# A minibinder against a bacterial imine deaminase

The target was a bacterial reactive intermediate/imine deaminase.

Target sequence: MKIETITTPEAPKAIGPYSQALKVHDCHSSIAAGLIFVSGQLPMDPESAIITGQNISEQTQRCLMNIMAILKAANATINQILKVTVFMTDLAGFNEFNSVYEKFMGNHKPARACVQVNALPKGAMIEIDAIALGTMEDEA

Starting binder: RRLSLKEIEDLAAELAKKDLRNKGIDVEQVVFFIDKVTSSDDDDDNLEVILRGFLPDEIGNIYLYKIRVKKGKVEILN

Structure prediction before any mutation:
Amino acid sequence: MKIETITTPEAPKAIGPYSQALKVHDCHSSIAAGLIFVSGQLPMDPESAIITGQNISEQTQRCLMNIMAILKAANATINQILKVTVFMTDLAGFNEFNSVYEKFMGNHKPARACVQVNALPKGAMIEIDAIALGTMEDEA
Amino acid sequence: RRLSLKEIEDLAAELAKKDLRNKGIDVEQVVFFIDKVTSSDDDDDNLEVILRGFLPDEIGNIYLYKIRVKKGKVEILN
């Protein structure tokens, strides 16, 4: 079993004791494809690290784009997401969040939890994390 | 040799950018991701790719492309 740290400039860089994602490679286990654990994504612009988006819909899109960029760096696609956790400061915005989320996921329906929290870092309205299935990275 | 997802994305995105540019879209703002890659039953070098593009500042503007990738050559199948 190997653990790989995933990094990309196409998502906000980690500025603390965490990684953008970790990918677990399975050599011998029945969890054969491995797993990718994506850190919670705030709706931050990857370059400036400032919260972008004035409403829940715009912030949702930014979070999901950050997740997709990290998955791409891990050689994975959005259809490999298994589990999503959504943190919102106000569940009154759920329908707006869900409309954007549905467009991003298309026909893919990961396991999902969505909860309200008192506050998120940098005053964000939403934060999203993901667990995804890994891809074998060898030459055929 | 099998292409990586990044190589497939790069090939498909360049073709999609050409098409979007012809439609008057500012392709420099479009961000692309692969949704799905499938191989032909007969040939692992013959791939069908579903590519999506987003404009970060325009909610819900998603461009979808079905693209054939075969031996490094690409064509839009739409």
């Amino acid at each position: 079993m190997k653990i790989e740290t995933i990094t990309t400039p196409e998502a906000p860089k980690a500025i603390g004791p965490y990684s953008q994602a970790l990918k677990v490679h399975d050599c011998h286990s029945s969890i054969a494809a491995g797993l990718i654990f994506v850190s919670g994504q705030l709706p931050m612009d990857p370059e400036s690290a400032i919260i972008t988006g004035q409403n829940i819909s715009e912030q949702t899109q930014r979070c999901l784009m950050n997740i997709m960029a990290i998955l791409k760096a891990a050689n994975a696609t959005i259809n490999q997401i298994l589990k999503v956790t959504v943190f919102m400061t106000d569940l009154a915005g759920f329908n707006e969040f869900n409309s954007v989320y549905e467009k991003f996921m298309g026909n893919h329906k990961p396991a999902r939890a969505c909860v309200q929290v008192n506050a998120l870092p940098k005053g964000a309205m939403i934060e999203i994390d993901a667990i995804a299935l890994g891809t074998m990275e060898d030459e055929a | 040799r099998r292409l990586s997802l990044k190589e497939i994305e790069d090939l498909a995105a360049e073709l999609a950018k050409k098409d979007l540019r012809n439609k008057g879209i500012d392709v420099e703002q479009v961000v692309f991701f692969i949704d799905k890659v499938t191989s032909s039953d007969d040939d692992d070098d013959n791939l069908e790719v579903i590519l999506r593009g987003f404009l970060p500042d325009e909610i819900g503007n998603i461009y979808l492309y079905k693209i054939r990738v075969k031996k490094g050559k690409v064509e839009i199948l739409n």

Every structure and binding effect here was a prediction, presumably a reasonable guess, and none was measured.

## The first helix and the two strands

The first trial made the binder swaps Leu5→Ser + Glu9→Asp + Ile34→Gln. Leu5 had rested on target Asn75 and Ala76, Glu9 had formed a salt bridge with target Lys72, and Ile34 had touched target Thr77. The variant was predicted to lose affinity, so the starting design remained the incumbent, or best so far. No reliable binding arrangement emerged, perhaps because two hydrophobic contact residues had become polar.

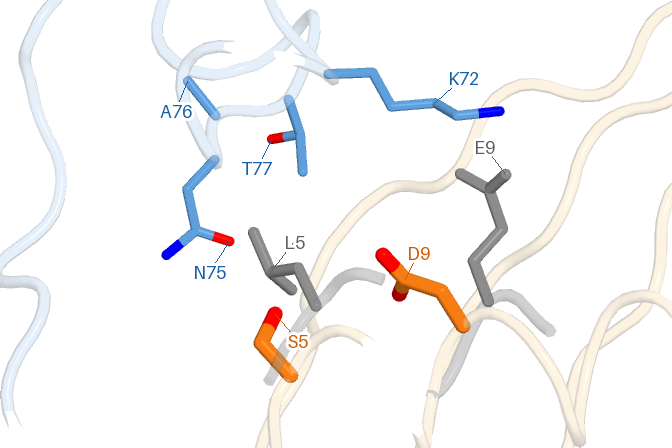
Leu5→Ser and Glu9→Asp overlaid on the earlier pose, with old side chains gray, new ones orange, and target Lys72, Asn75, Ala76 and Thr77 blue. The close-ups each come from a single predicted structure, whose polar contacts are dashed; the text follows the consensus of the predictions, so the two can differ.

Next came Leu5→His + Phe33→Arg + Phe54→Met. Besides changing the contact at position 5, this removed two rings: Phe33 had lain against target Met68, Ala69 and Lys72, and Phe54 against target Met68 and Phe104. The predicted effect was weaker binding. The binder could not be placed with confidence; arginine may have suited neither the nonpolar surface nor the nearby lysine.

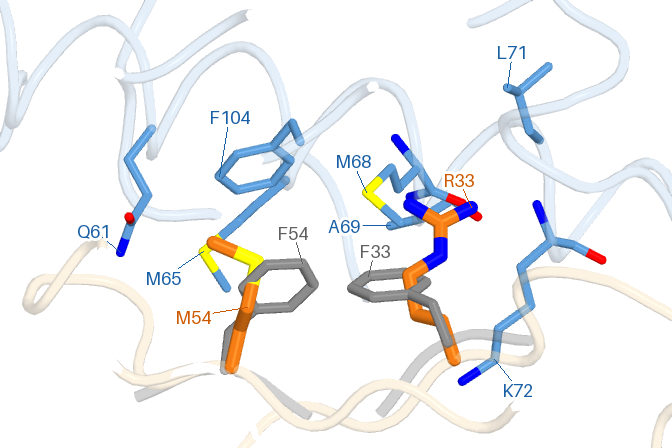
Phe33→Arg and Phe54→Met overlaid on the earlier pose, near target Met68, Lys72 and Phe104.

Arg52→Phe replaced a residue that had touched target Phe104 and hydrogen-bonded to the target backbone at Lys103 and Phe104. The modelled interaction lost strength against the incumbent, and its geometry became uncertain. A rigid ring could not make those bonds and may have fitted too poorly to compensate.

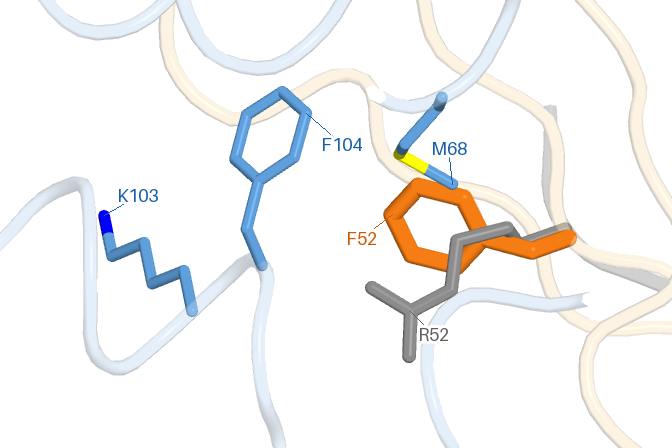
Arg52→Phe overlaid on the earlier pose, near target Met68, Lys103 and Phe104.

Leu5→Lys + Phe33→His + Phe54→Leu again altered the residues facing target Asn75, Met68 and Phe104. This variant was expected to lose affinity. It yielded no dependable contacts, so reduced hydrophobic packing was only a possible explanation.

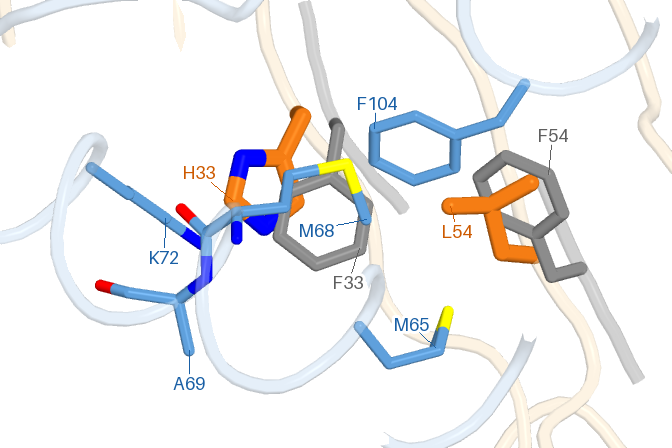
Phe33→His and Phe54→Leu, with target Met65, Met68 and Phe104.

Ser4→Thr changed a binder loop residue that had no consistent contact. Its predicted effect was to leave binding about as it was. Threonine found no steady partner either, and the starting design stayed the incumbent.

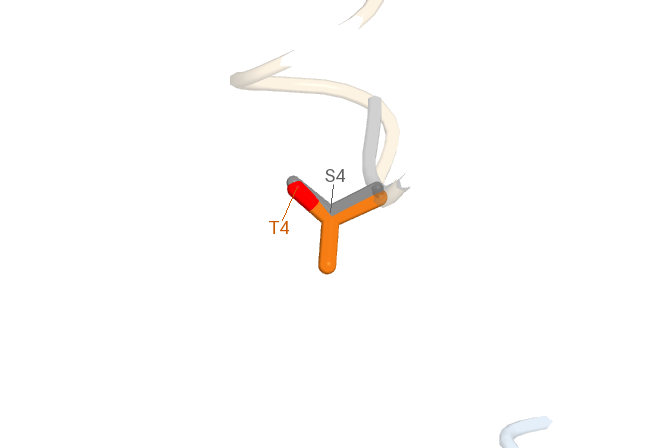
Ser4→Thr, with no target residue near enough to draw.

## The strand edge and its neighbors

The next trial combined Leu5→Ile + Asp35→Tyr + Phe54→Val. Leu5 had touched target Asn75 and Ala76, the Asp35 backbone had bonded to target Asn79, and Phe54 had met target Met68 and Phe104. The computed interaction gained greatly in strength, and this variant became the incumbent.

Tyr35 paired its backbone with that of target Ile78 and Asn79 and made a backbone bond to target Thr77. Its side chain lay against target Ile78, Met105 and His108, hydrogen-bonding to the backbone of the latter two. Binder Ile34 joined the pairing with target Ile78, while binder Lys36 reached target Asn79. Ile5 kept leucine's contacts, adding target Thr77 and a backbone bond to target Asn75. Val54 touched target Phe104 and Met65, the latter now shared with binder Phe33. Tyrosine plausibly anchored the strand while the smaller valine let it settle, but no swap was tested alone.

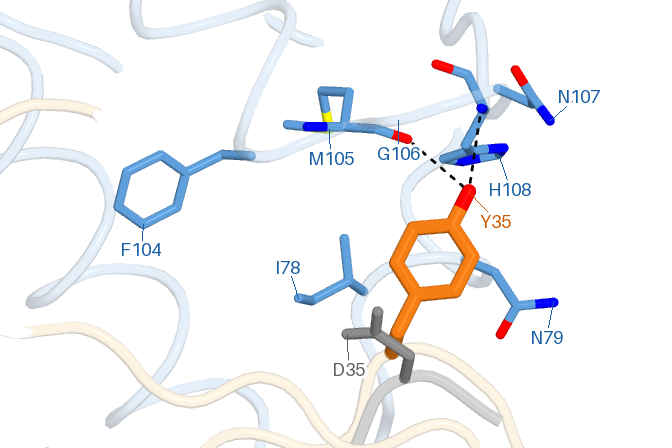
Asp35→Tyr, with target Ile78, Asn79, Met105 and His108.

Lys36→Ala trimmed the side chain resting on target Asn79. The variant was predicted to keep about the incumbent's affinity and was not adopted. Alanine preserved the contact, suggesting that lysine's length and charge mattered little.

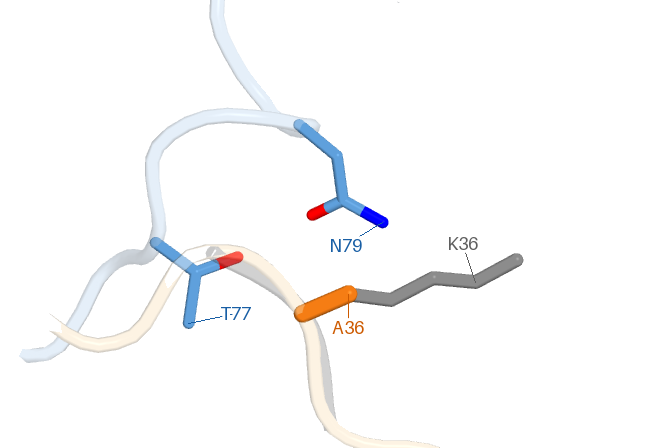
Lys36→Ala, with target Thr77 and Asn79.

Glu9→Asn removed the charge that had paired with target Lys72. The predicted effect was stronger binding, and the swap was carried forward. Asn9 still touched that lysine without a salt bridge, and binder Ile5 now reached it too. Exposed salt bridges often contribute little, and the shorter, neutral residue may have allowed closer packing.

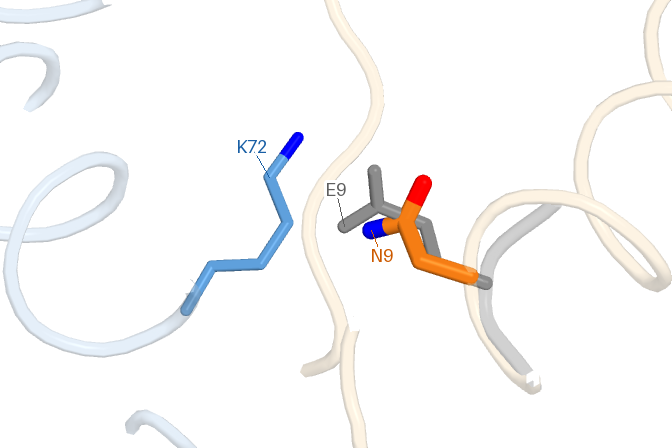
Glu9→Asn, with target Lys72.

Arg52→Leu gave up arginine's hydrogen bonds to the target backbone at Lys103 and Phe104. The modelled interaction gained strength, making this the new incumbent. Leu52 reached target Ile78, and the backbone of binder Phe32 bonded to target Lys72, although binder Tyr35 lost its packing against target His108 and a bond to the backbone of target Asn107. Leucine probably fitted a nonpolar space. Phenylalanine had been tried before the strand paired, so either shape or setting could explain the contrast.

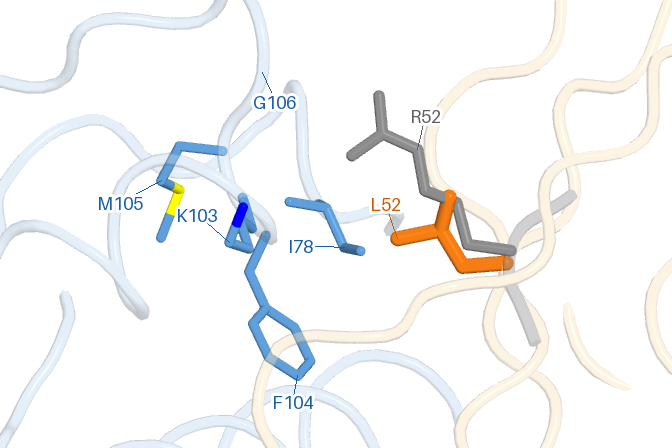
Arg52→Leu, with target Ile78, Lys103 and Phe104.

## The loops and surrounding side chains

In Arg1→His + Arg2→Asn + Glu58→Thr, the main contact residue was Arg2, which had made a salt bridge and backbone bond to target Asp138 and a bond to the backbone of target Met136. Arg1 had only grazed target Asp138, and Glu58 target Gln61. The variant was predicted to lose affinity. His1 had no steady partner, Asn2 merely brushed target Asp138, and binder Phe32 lost its bond. Thr58 gained a backbone bond to target Gln61 and binder Tyr35 again lay against target His108, but losing Arg2 may have outweighed these gains.

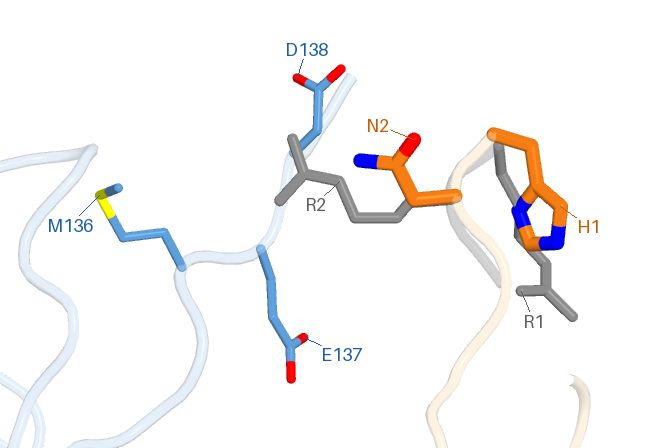
Arg2→Asn and Arg1→His, with target Met136, Glu137 and Asp138.

Lys6→Arg + Asp10→Ala + Asn61→Pro involved little direct contact: Lys6 had skimmed target Lys72, and the others had no steady partners. The computed effect was much weaker binding. The new residues were equally detached, but binder Phe32 and Gly60 lost backbone bonds to target Lys72 and Gln61, respectively, while binder Val54 gained contact with that glutamine. The cost was probably indirect, perhaps involving proline's restriction of the loop.

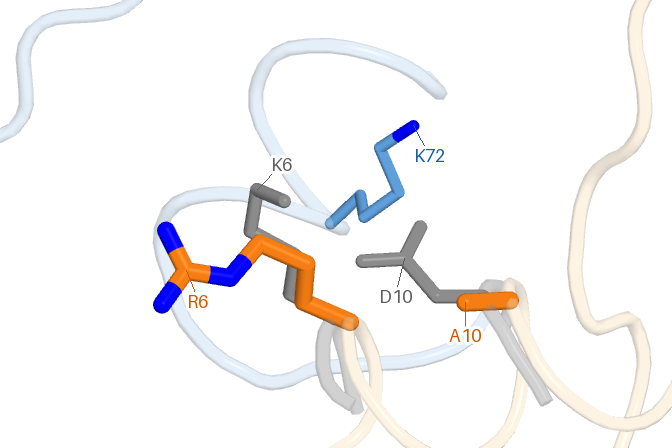
Lys6→Arg and Asp10→Ala, with target Lys72.

Phe33→Tyr + Tyr35→Phe + Gly60→Tyr followed. Phe33 had covered target Met65, Met68 and Ala69, Tyr35 had bonded to the target backbone at Met105 and His108, and Gly60 to target Gln61. The predicted interaction lost much of its strength. Tyr33 kept its packing and added a bond to the backbone of target Met65. Phe35 kept the strand pairing but lacked the hydroxyl's bonds. Tyr60 lost glycine's bond and only grazed target Lys103, and binder Phe32 lost its bond too. The missing hydroxyl or the bulkier loop could have been responsible.

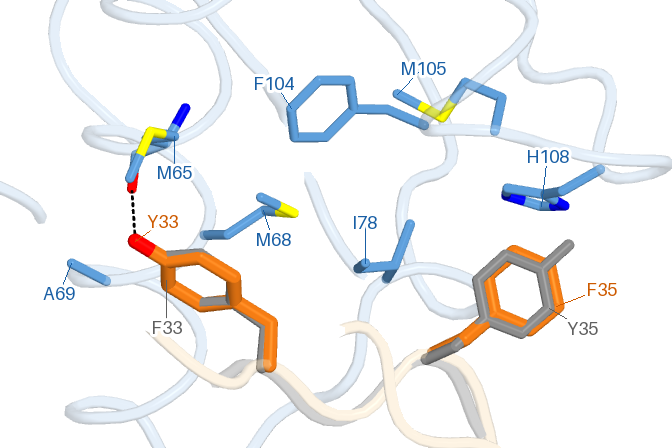
Tyr35→Phe and Phe33→Tyr, with target Met65, Ile78, Met105 and His108.

Asn61→Pro was then tried alone, at a position without steady contact. The variant was expected to lose affinity, though by less than the triple swap containing it. Pro61 remained detached and binder Val54 again met target Gln61, but binder Phe32 and Gly60 lost their bonds and binder Leu52 left target Ile78. Proline apparently disturbed the interface through the backbone.

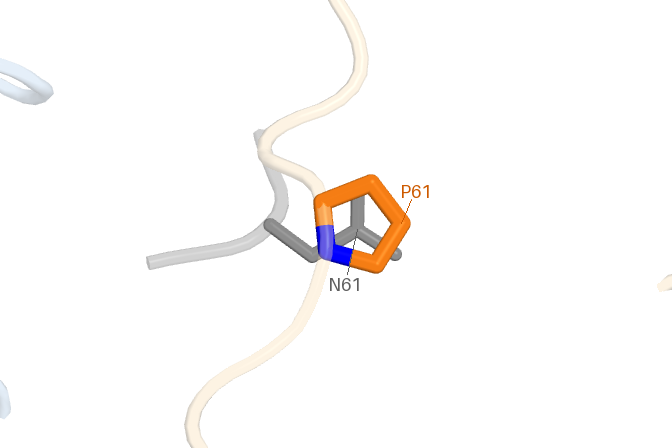
Asn61→Pro, with no target residue near enough to draw.

## The helix and strand face

Lys36→Asp reversed the charge of the residue touching target Asn79. The predicted effect on binding was negligible, and lysine was retained. Aspartate kept the contact, as alanine had, again suggesting a tolerant position.

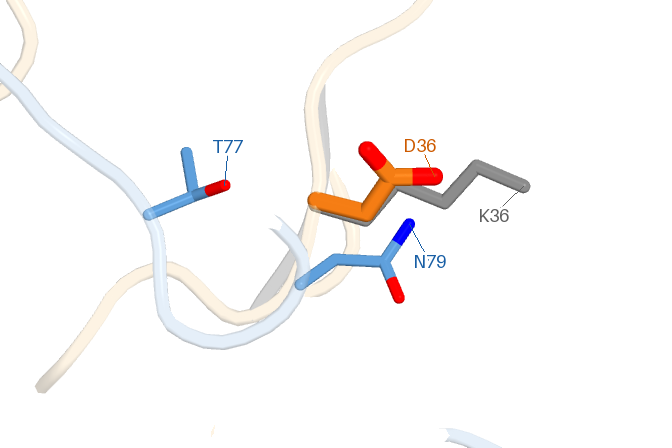
Lys36→Asp, with target Thr77 and Asn79.

Ile5→Ala + Phe33→Glu + Ile34→Val changed three packing residues. Ile5 had spanned target Lys72 and Asn75 through Thr77, Phe33 had covered target Met65, Met68 and Ala69, and Ile34 had met target Thr77 and Ile78. The modelled interaction weakened greatly, and no trustworthy placement emerged. Smaller hydrophobic residues and a charge facing nonpolar surface were likely causes, though they could not be separated.

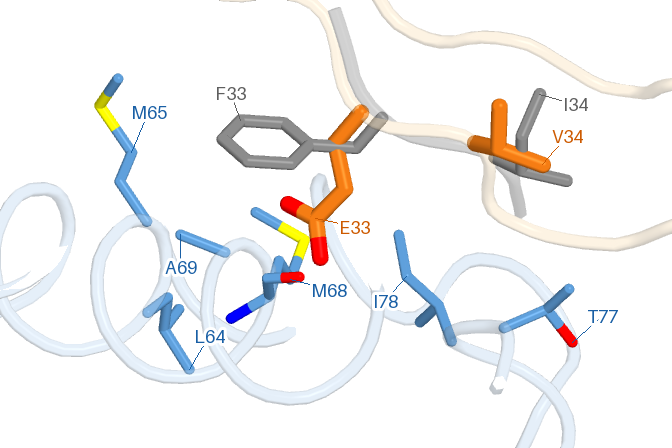
Phe33→Glu and Ile34→Val overlaid on the earlier pose, near target Met65, Met68, Thr77 and Ile78.

Ser4→Thr was repeated with serine now lightly touching target Asn75. The variant was predicted to keep roughly the incumbent's affinity and was not adopted. Threonine made the same marginal contact, its extra methyl apparently adding little.

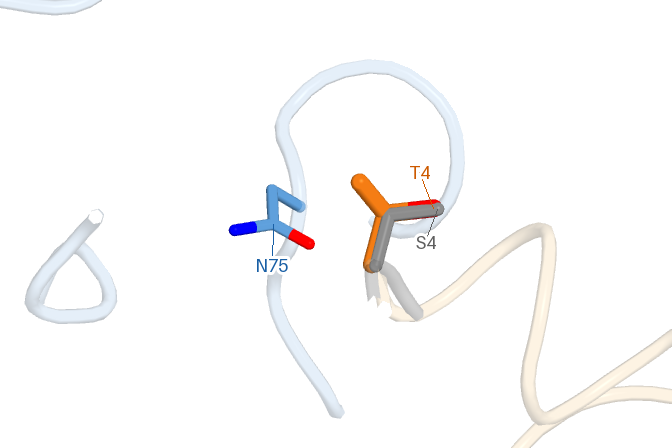
Ser4→Thr, with target Asn75.

Lys6→Asn + Asn9→Ile + Pro56→His replaced two residues beside target Lys72, plus a proline that had touched target Met65 and made a backbone bond to target Gln61. The predicted effect was far weaker binding, with the binder in a different pose. Asn6 and Ile9 had no steady contacts, while His56 lay against target Gly106 and bonded to the target backbone at Lys103 and Phe104. Losing proline may have reshaped the loop, but the rearrangement obscured each swap's role.

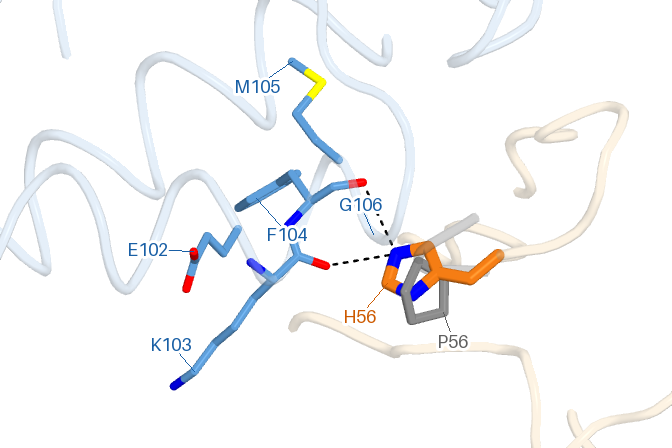
Pro56→His with the old binder overlaid on the new pose, near target Lys103, Phe104 and Gly106.

## The interface as a whole

The best design carried Leu5→Ile + Glu9→Asn + Asp35→Tyr + Arg52→Leu + Phe54→Val. Its interface was confidently modelled, and it was predicted to bind far better than the start.

Final binder: RRLSIKEINDLAAELAKKDLRNKGIDVEQVVFFIYKVTSSDDDDDNLEVILLGVLPDEIGNIYLYKIRVKKGKVEILN

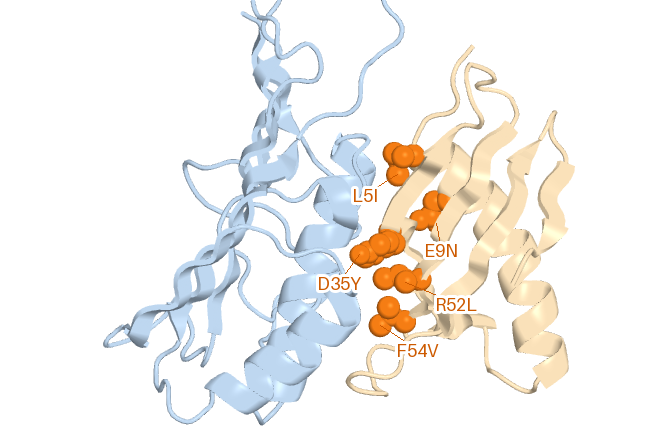
The final complex, with the target pale blue, the binder pale orange and side chains differing from the start as orange spheres.

The predictions favored a binder strand paired with target Ile78 and Asn79, with binder Tyr35 offering both a ring and a hydroxyl. Around it they favored hydrophobic residues: binder Ile5 and Ile34 near target Thr77, binder Phe33 and Val54 at target Met65, and binder Leu52 at target Ile78. Ile5, Tyr35 and Val54 were supported as a set, whereas Leu52 and the neutral, polar Asn9 each helped alone. Binder positions 4 and 36 tolerated the swaps tried.

The predictions disfavored proline at binder position 61 and, in the starting design, phenylalanine at 52. Less directly, the combined swaps argued for keeping binder Arg2, Pro56 and Gly60, and for avoiding small or polar residues at position 5 and charged ones at 33.